# Varying a minibinder against a bacterial DUF2442 domain-containing protein

Target sequence: MIPATINITAAEQVGDYALRLSFDDGTVQTVDFKPFLSLSRHPAIRAYLEPERFAGFSIEYGELVWGDYDLCFPIADLYRNRLMSDTELEAAA

Starting binder: QNFLNNYEALEEKLKSIGVSVLGDISIREVLESMSEEQRKRLVELAEKVEESQDSYEAFMKASADLRIFFYEEVGVSVDIRNPFYQ

Co-folded model of the target and the binder:
């Protein structure tokens, strides 16, 4: 069950494109952004495959953001660790 | 009829741009808790999201403004369907 308000309280990079996210209810998710970034056709999204840009994440208003909101993800998807469906991941492989 | 008090129409507009309120709270309850001034601002923000569906930069900015509005003014987290993340 997802609470009505979800806040990310901490984010730590733990891989080339992986972040460990701590939520205010005590949930911890390790999210790999590489498949999403690699499969996107949009240049503004693919730009975050550059390591310096990826490392520039921050937490604002309880959200994980890059740039001036140039990249951010639905918080429910981060909370459930479901940026990509199994079908999307299988198609990519 | 005053559109700002037609909660069914407001709810349909939010659903059309893919707004989801997180948790067990309904969007109808959220809309009913707002003042008329807040609902006017909500409509303005939702229209900017609706108008920006073909521009990544404009959409990201408009959707952020709408999510921040819900967070700060209402105290709820929302997600908005992102047509560029499909």
């Amino acid at each position: 069950m997802i609470p009505a308000t979800i806040n990310i309280t901490a984010a730590e990079q733990v891989g080339d494109y992986a972040l460990r996210l701590s939520f205010d209810d005590g949930t911890v998710q390790t999210v790999d952004f590489k498949p999403f970034l690699s499969l996107s056709r949009h240049p503004a999204i693919r730009a975050y495959l550059e390591p310096e840009r990826f490392a520039g994440f921050s937490i604002e208003y309880g959200e994980l953001v890059w740039g001036d909101y140039d990249l951010c993800f639905p918080i429910a998807d981060l909370y459930r660790n479901r940026l990509m469906s199994d079908t999307e991941l299988e198609a990519a492989a | 009829q005053n559109f700002l008090n037609n909660y069914e129409a407001l709810e349909e507009k939010l659903k059309s741009i893919g707004v989801s309120v997180l948790g067990d709270i309904s969007i109808r309850e959220v809309l009913e808790s707002m003042s008329e001034e807040q609902r006017k601002r909500l409509v303005e923000l939702a229209e900017k999201v609706e108008e920006s569906q073909d521009s990544y930069e404009a959409f990201m900015k408009a959707s952020a403004d709408l999510r921040i509005f819900f967070y700060e003014e209402v105290g709820v987290s929302v997600d908005i369907r992102n047509p560029f993340y499909q």

All structures and effects on binding described here are computed, not measured.

## Trp60, His61, Gln68 and Val79

The binder takes tryptophan in place of Met60, histidine in place of Lys61, glutamine in place of Ile68 and valine in place of Asp79. The original residues meet, respectively, the target's Leu71, Asp68, Tyr61/Tyr69 pair and Pro74–Ala76 stretch.

The predicted loss is large. No reliable binding arrangement emerges, and no single substitution can be blamed. The starting design stays.

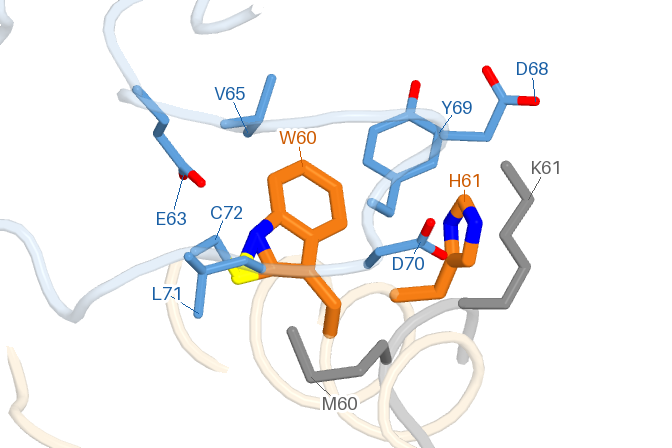
Trp60 and His61 near target Asp68 to Cys72, with old side chains gray, new ones orange and target residues blue. Dashes in these pictures mark polar contacts in a single prediction; a bond that most other predictions lack is treated as absent in the text.

## Arg71

Next comes arginine in place of Tyr71, which lies against the target's Tyr61 and hydrogen-bonds to its Asn7.

This gives a predicted gain and becomes the best design so far. Arginine keeps both partners, adding hydrogen bonds to the target backbone at Ile6 and Tyr61 and a salt bridge to Glu63. Its long, positive side chain probably suits this cluster of oxygen atoms.

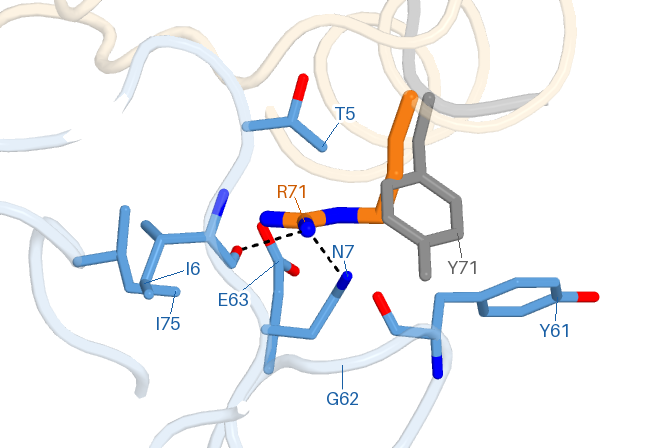
Arginine in place of Tyr71, beside target Ile6, Asn7, Tyr61 and Glu63.

## Arg60 and Leu75

This design has arginine in place of Met60, which touches target Leu71, and leucine in place of Gly75, whose backbone hydrogen-bonds to target Thr5.

A predicted loss follows, and neither is kept. Leu75 preserves the backbone bond, while Arg60 trades Leu71 for target Asp68, Tyr69 and a salt bridge to Asp70. Those contacts may not repay the cost of stripping water from arginine, or the loop may prefer glycine.

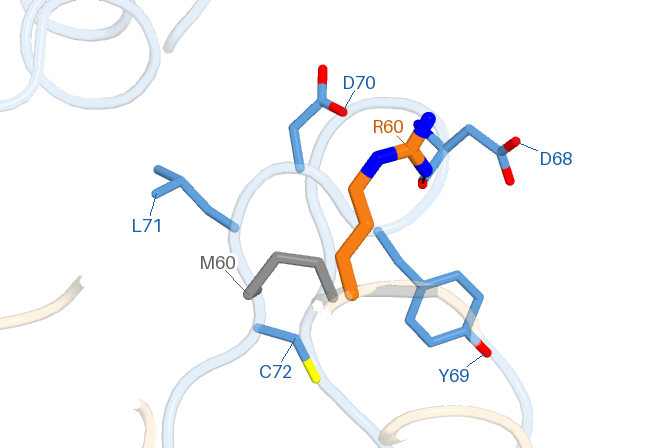
Arginine in place of Met60, near target Asp68 to Cys72.

## Tyr71 and Arg77

Tyrosine returns in place of Arg71, a partner of target Glu63, alongside arginine in place of Ser77, which hydrogen-bonds to the target backbone at Ala4 and Ile6.

The prediction hardly moves, so the pair is dropped. Arg77 takes over the bonds to target Ile6, Asn7, Tyr61 and Glu63, suggesting that either position can supply the arginine.

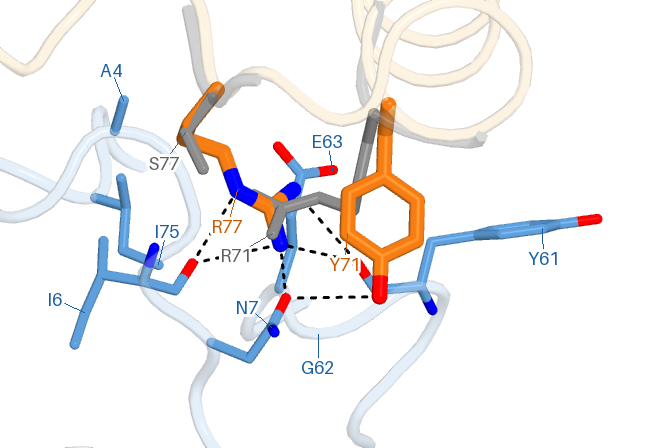
Tyr71 and Arg77 near target Asn7, Tyr61 and Glu63.

## Asn71 and Thr77

The same two hydrogen-bonding positions now take asparagine in place of Arg71 and threonine in place of Ser77.

Predicted binding is about level, and neither carries forward. Asn71 holds only target Asn7, while Thr77 keeps serine's bonds and adds packing against target Ile6, which may compensate.

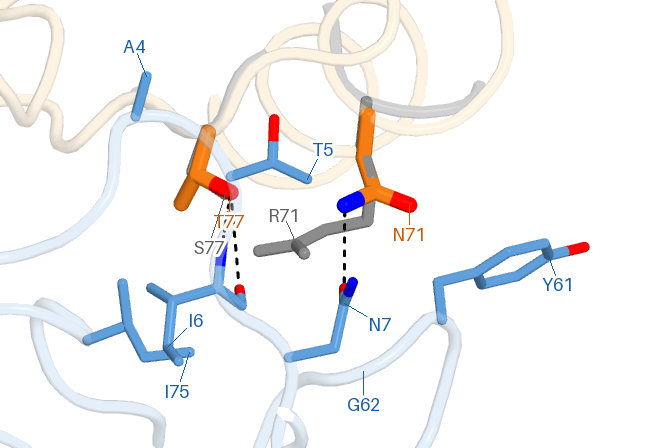
Asn71 and Thr77 beside target Ala4 to Asn7.

## Leu23, Asn60, Lys67 and Tyr68

Here we have leucine in place of Gly23, asparagine in place of Met60, lysine in place of Arg67 and tyrosine in place of Ile68. Gly23 only grazes the target's N-terminus, while the others meet its Leu71, Glu63 and Tyr61/Tyr69 pair, respectively.

There is no clear predicted gain or loss, and the best design so far stands. Asn60 hydrogen-bonds to the target backbone at Tyr69 and Asp70, and Lys67 keeps a salt bridge to target Glu63, although Arg71 loses its own. The changes may offset each other.

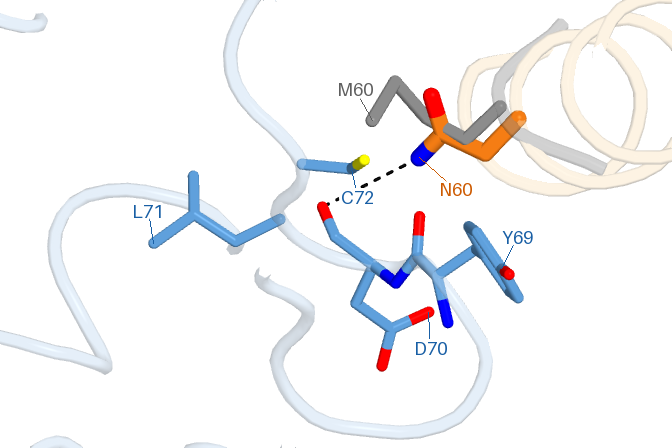
Asparagine in place of Met60, near target Tyr69 to Cys72.

## Met22, Phe24, Trp79 and Arg86

This design carries methionine in place of Leu22, phenylalanine in place of Asp24, tryptophan in place of Asp79 and arginine in place of Gln86. Leu22 rests on target Ile2 and Ala4, and Asp79 hydrogen-bonds to the target backbone at Ile75 and Ala76. The other two make only glancing contact.

The result is a large predicted loss, with no dependable model of the complex, and the set is discarded. Aspartate can cap exposed amides at the start of a helix and tryptophan cannot, a plausible but unisolated cause.

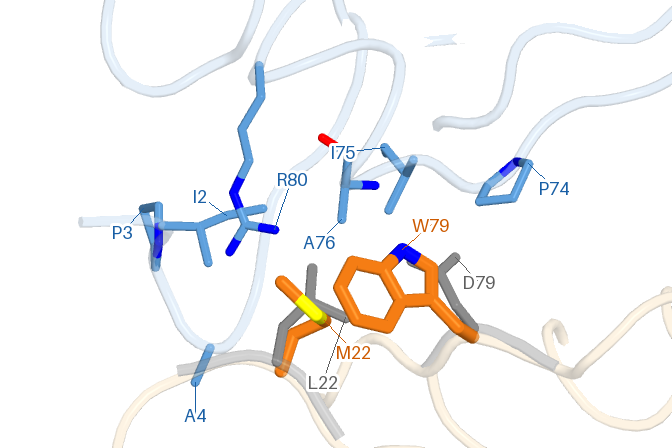
Met22 and Trp79 laid onto the earlier pose, near target Ile2 to Ala4 and Pro74 to Ala76.

## Pro9, Asn22, Tyr71 and Asn77

The substitutions are proline in place of Ala9, tyrosine in place of Arg71, and asparagine in place of both Leu22 and Ser77. All but Ala9 engage the target's N-terminal segment.

Predicted binding stays much the same, and none is kept. Tyr71 lacks arginine's polar bonds, but Asn77 packs against target Ile6 and Ile75, and binder Gly23 gains a backbone bond to target Ile2, perhaps making up the difference.

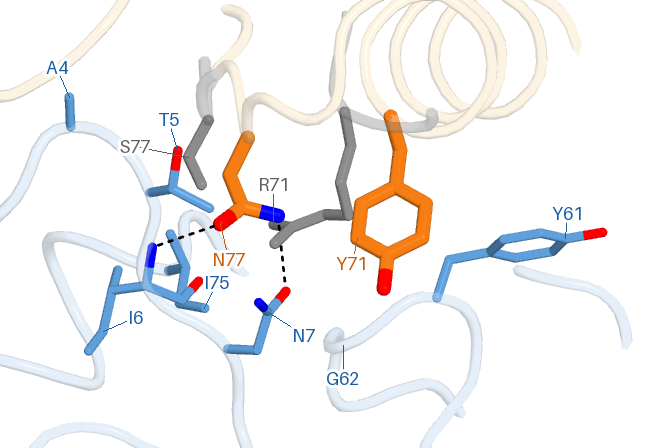
Tyr71 and Asn77 near target Ile6, Asn7, Tyr61 and Ile75.

## Val56, Ala67, Ser71 and Arg86

Next are valine in place of Tyr56, alanine in place of Arg67, serine in place of Arg71 and arginine in place of the peripheral Gln86. Tyr56 sits against target His42, Ala44 and Ile45 and hydrogen-bonds to the Asp70 backbone. Both original arginines pair with target Glu63.

A large predicted loss rules this design out, and its placement is uncertain. Shortening three interface side chains probably removes too much at once.

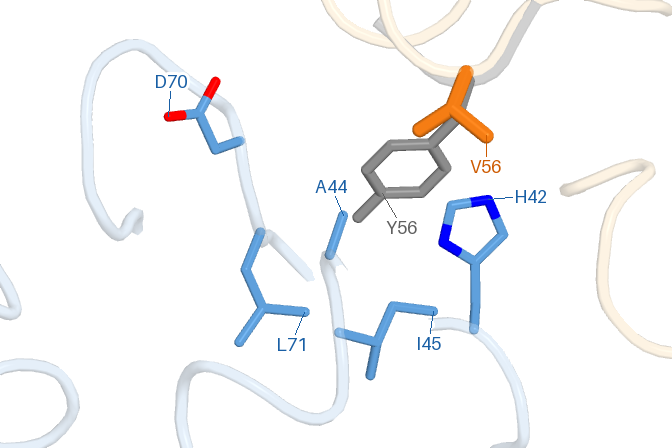
Valine in place of Tyr56, laid onto the earlier pose near target His42, Ala44, Ile45 and Asp70.

## Tyr60 and Leu71

This design puts tyrosine in place of Met60, against target Leu71, and leucine in place of Arg71, by target Asn7 and Glu63.

The predicted loss is large, no convincing complex forms, and both are dropped. Leucine's side chain cannot hydrogen-bond, unlike those tolerated at 71, and a ring may crowd position 60. Either could be responsible.

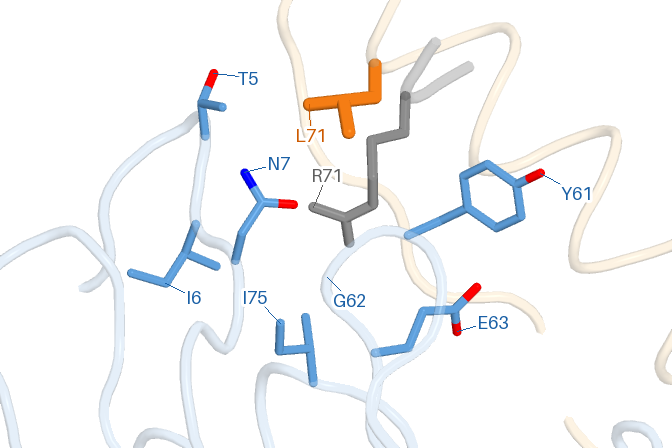
Leucine in place of Arg71, near target Asn7, Tyr61 and Glu63.

## Leu53 and Val84

Now comes leucine in place of Gln53, which has no steady target partner, with valine in place of Phe84, which brushes target His42 and Ile45.

Together they bring a predicted gain and join Arg71 in the best design so far. Neither holds the target, so the effect seems indirect. Binder Arg81 now meets target Pro74 and forms a salt bridge with Asp77, and binder Met60 reaches target Cys72, while binder Tyr85 loses contacts.

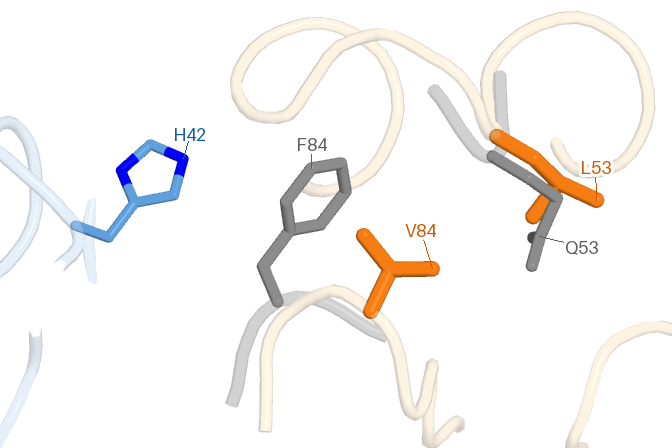
Leu53 and Val84, with target His42.

## Pro22, Arg56, Leu67 and Asn77

This design has proline in place of Leu22, arginine in place of Tyr56, leucine in place of Arg67 and asparagine in place of Ser77. The originals grip the target's N-terminal segment, Ala44/Ile45 patch and Glu63.

It suffers a large predicted loss and is set aside without a trustworthy pose. Asn77 appears in an earlier, tolerated combination, so suspicion falls more on the other three.

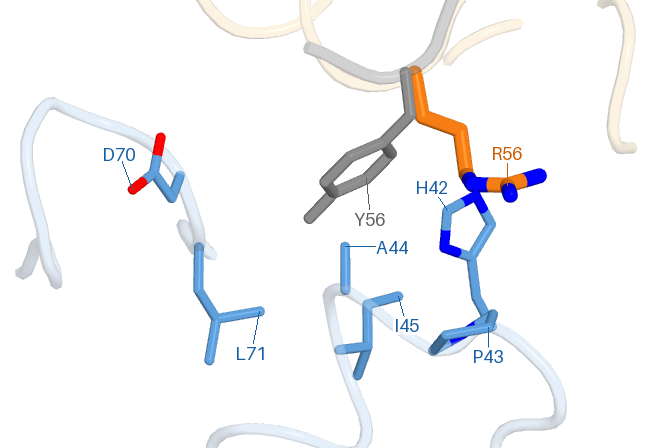
Arginine in place of Tyr56, laid onto the earlier pose near target His42 to Ile45.

## Leu3

The only substitution is leucine in place of Phe3, which makes no lasting target contact.

The prediction is essentially unchanged, and Phe3 stays. Leucine likewise finds no partner.

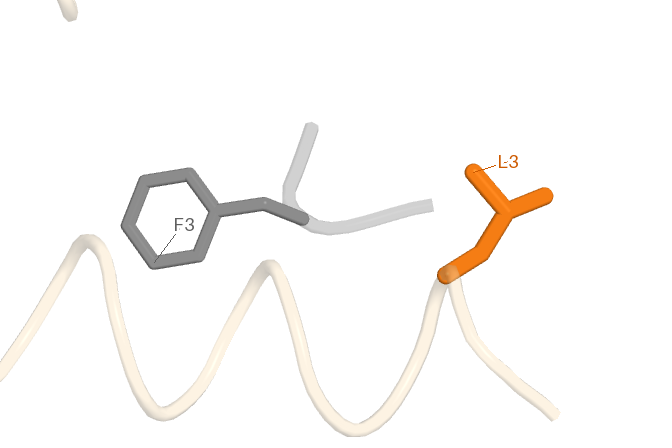
Leucine in place of Phe3, with the old binder laid onto the new pose.

## Ala42

Here alanine stands in place of Leu42, a helix residue away from the interface.

The predicted loss is large, so Leu42 is retained. Alanine does not touch the target either, yet the recently gained contacts of binder Arg81 and Met60 disappear. Leucine may support the fold that positions them.

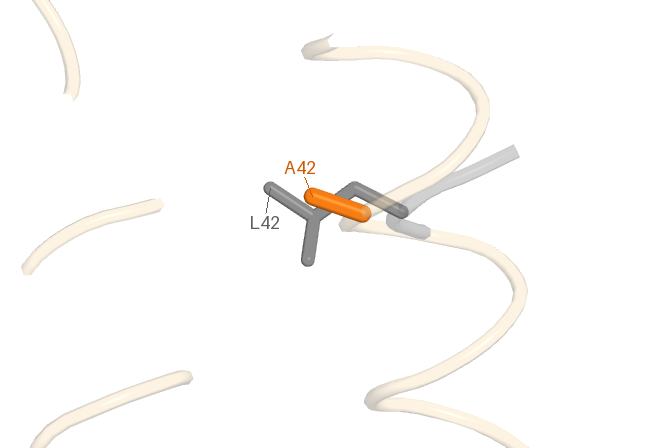
Alanine in place of Leu42, with no target residue nearby.

## Ala8, Leu25, Met28 and Val77

The binder takes alanine in place of Glu8, leucine in place of Ile25, methionine in place of Arg28 and valine in place of Ser77. Ile25 touches target Ala4, Ser77 bonds to the target backbone at Ala4 and Ile6, and the others lack steady partners.

A predicted gain makes this the best design so far. Leu25 keeps the Ala4 contact, Val77 packs against target Thr5, and binder Asp79 adds packing against target Ile75, while positions 75 and 77 lose their hydrogen bonds. Better packing may outweigh them, but no substitution can be credited alone.

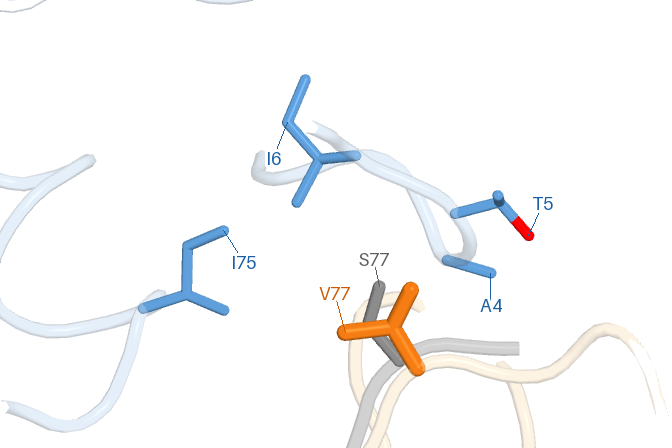
Valine in place of Ser77, near target Ala4, Thr5, Ile6 and Ile75.

## Leu9 and Ile31

This design has leucine in place of Ala9 and isoleucine in place of Leu31, both helix positions without steady target contact.

The outcome is a predicted loss, and neither is kept. Both remain off the interface. Binder Asp24 releases target Met1 and binder Tyr85 picks up target His42, which does not clearly explain the result.

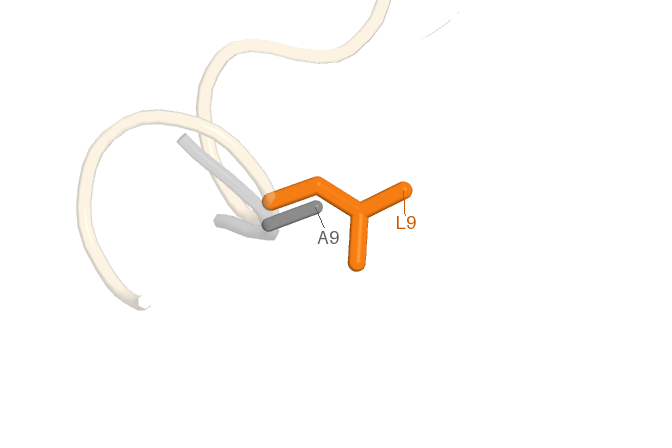
Leucine in place of Ala9, with no target residue nearby.

## The final design

The best design overall carries Ala8, Leu25, Met28, Leu53, Arg71, Val77 and Val84, for a large predicted gain over the start and a confidently modelled interface.

Final binder: QNFLNNYAALEEKLKSIGVSVLGDLSIMEVLESMSEEQRKRLVELAEKVEESLDSYEAFMKASADLRIFFREEVGVVVDIRNPVYQ

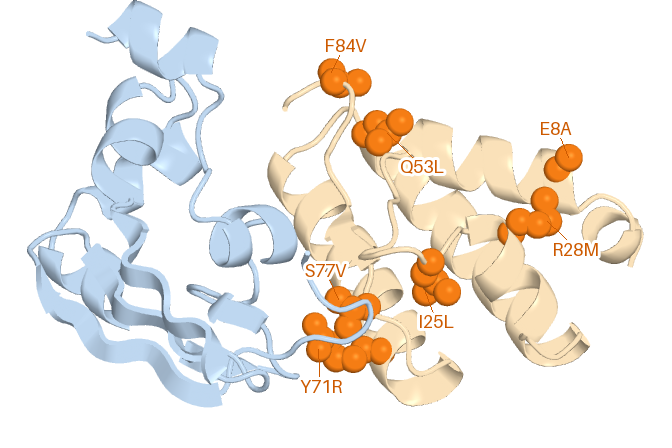
The final complex, with the target pale blue, the binder pale orange and substituted side chains as orange spheres.

## What the predictions favor

The modelled interface centers on one binder helix. Aromatic Tyr56 covers the target's His42, Ala44 and Ile45, flexible Met60 meets its Leu71 and Cys72, and nonpolar Ala64 and Ile68 rest on its Tyr69 and Tyr61. Positive side chains at binder positions 61, 67 and 71 answer target Asp68 and Glu63. Arg71 is the only individually isolated gain, though tyrosine or asparagine serves in designs that also change position 77.

On the flanks, the predictions favor nonpolar residues at binder positions 22, 25 and 77 along the target's N-terminal segment, with polar alternatives tolerated at 22 and 77. They also favor binder Asp79 at the target's Ile75–Ala76 backbone and binder Arg81 beside its Asp77.

They argue against trimming binder Leu42 to alanine. Less certainly, because these changes come only in combinations, they disfavor aromatic rings at 60, leucine at 71, an uncharged residue at 67, and replacing Tyr56 or Asp79.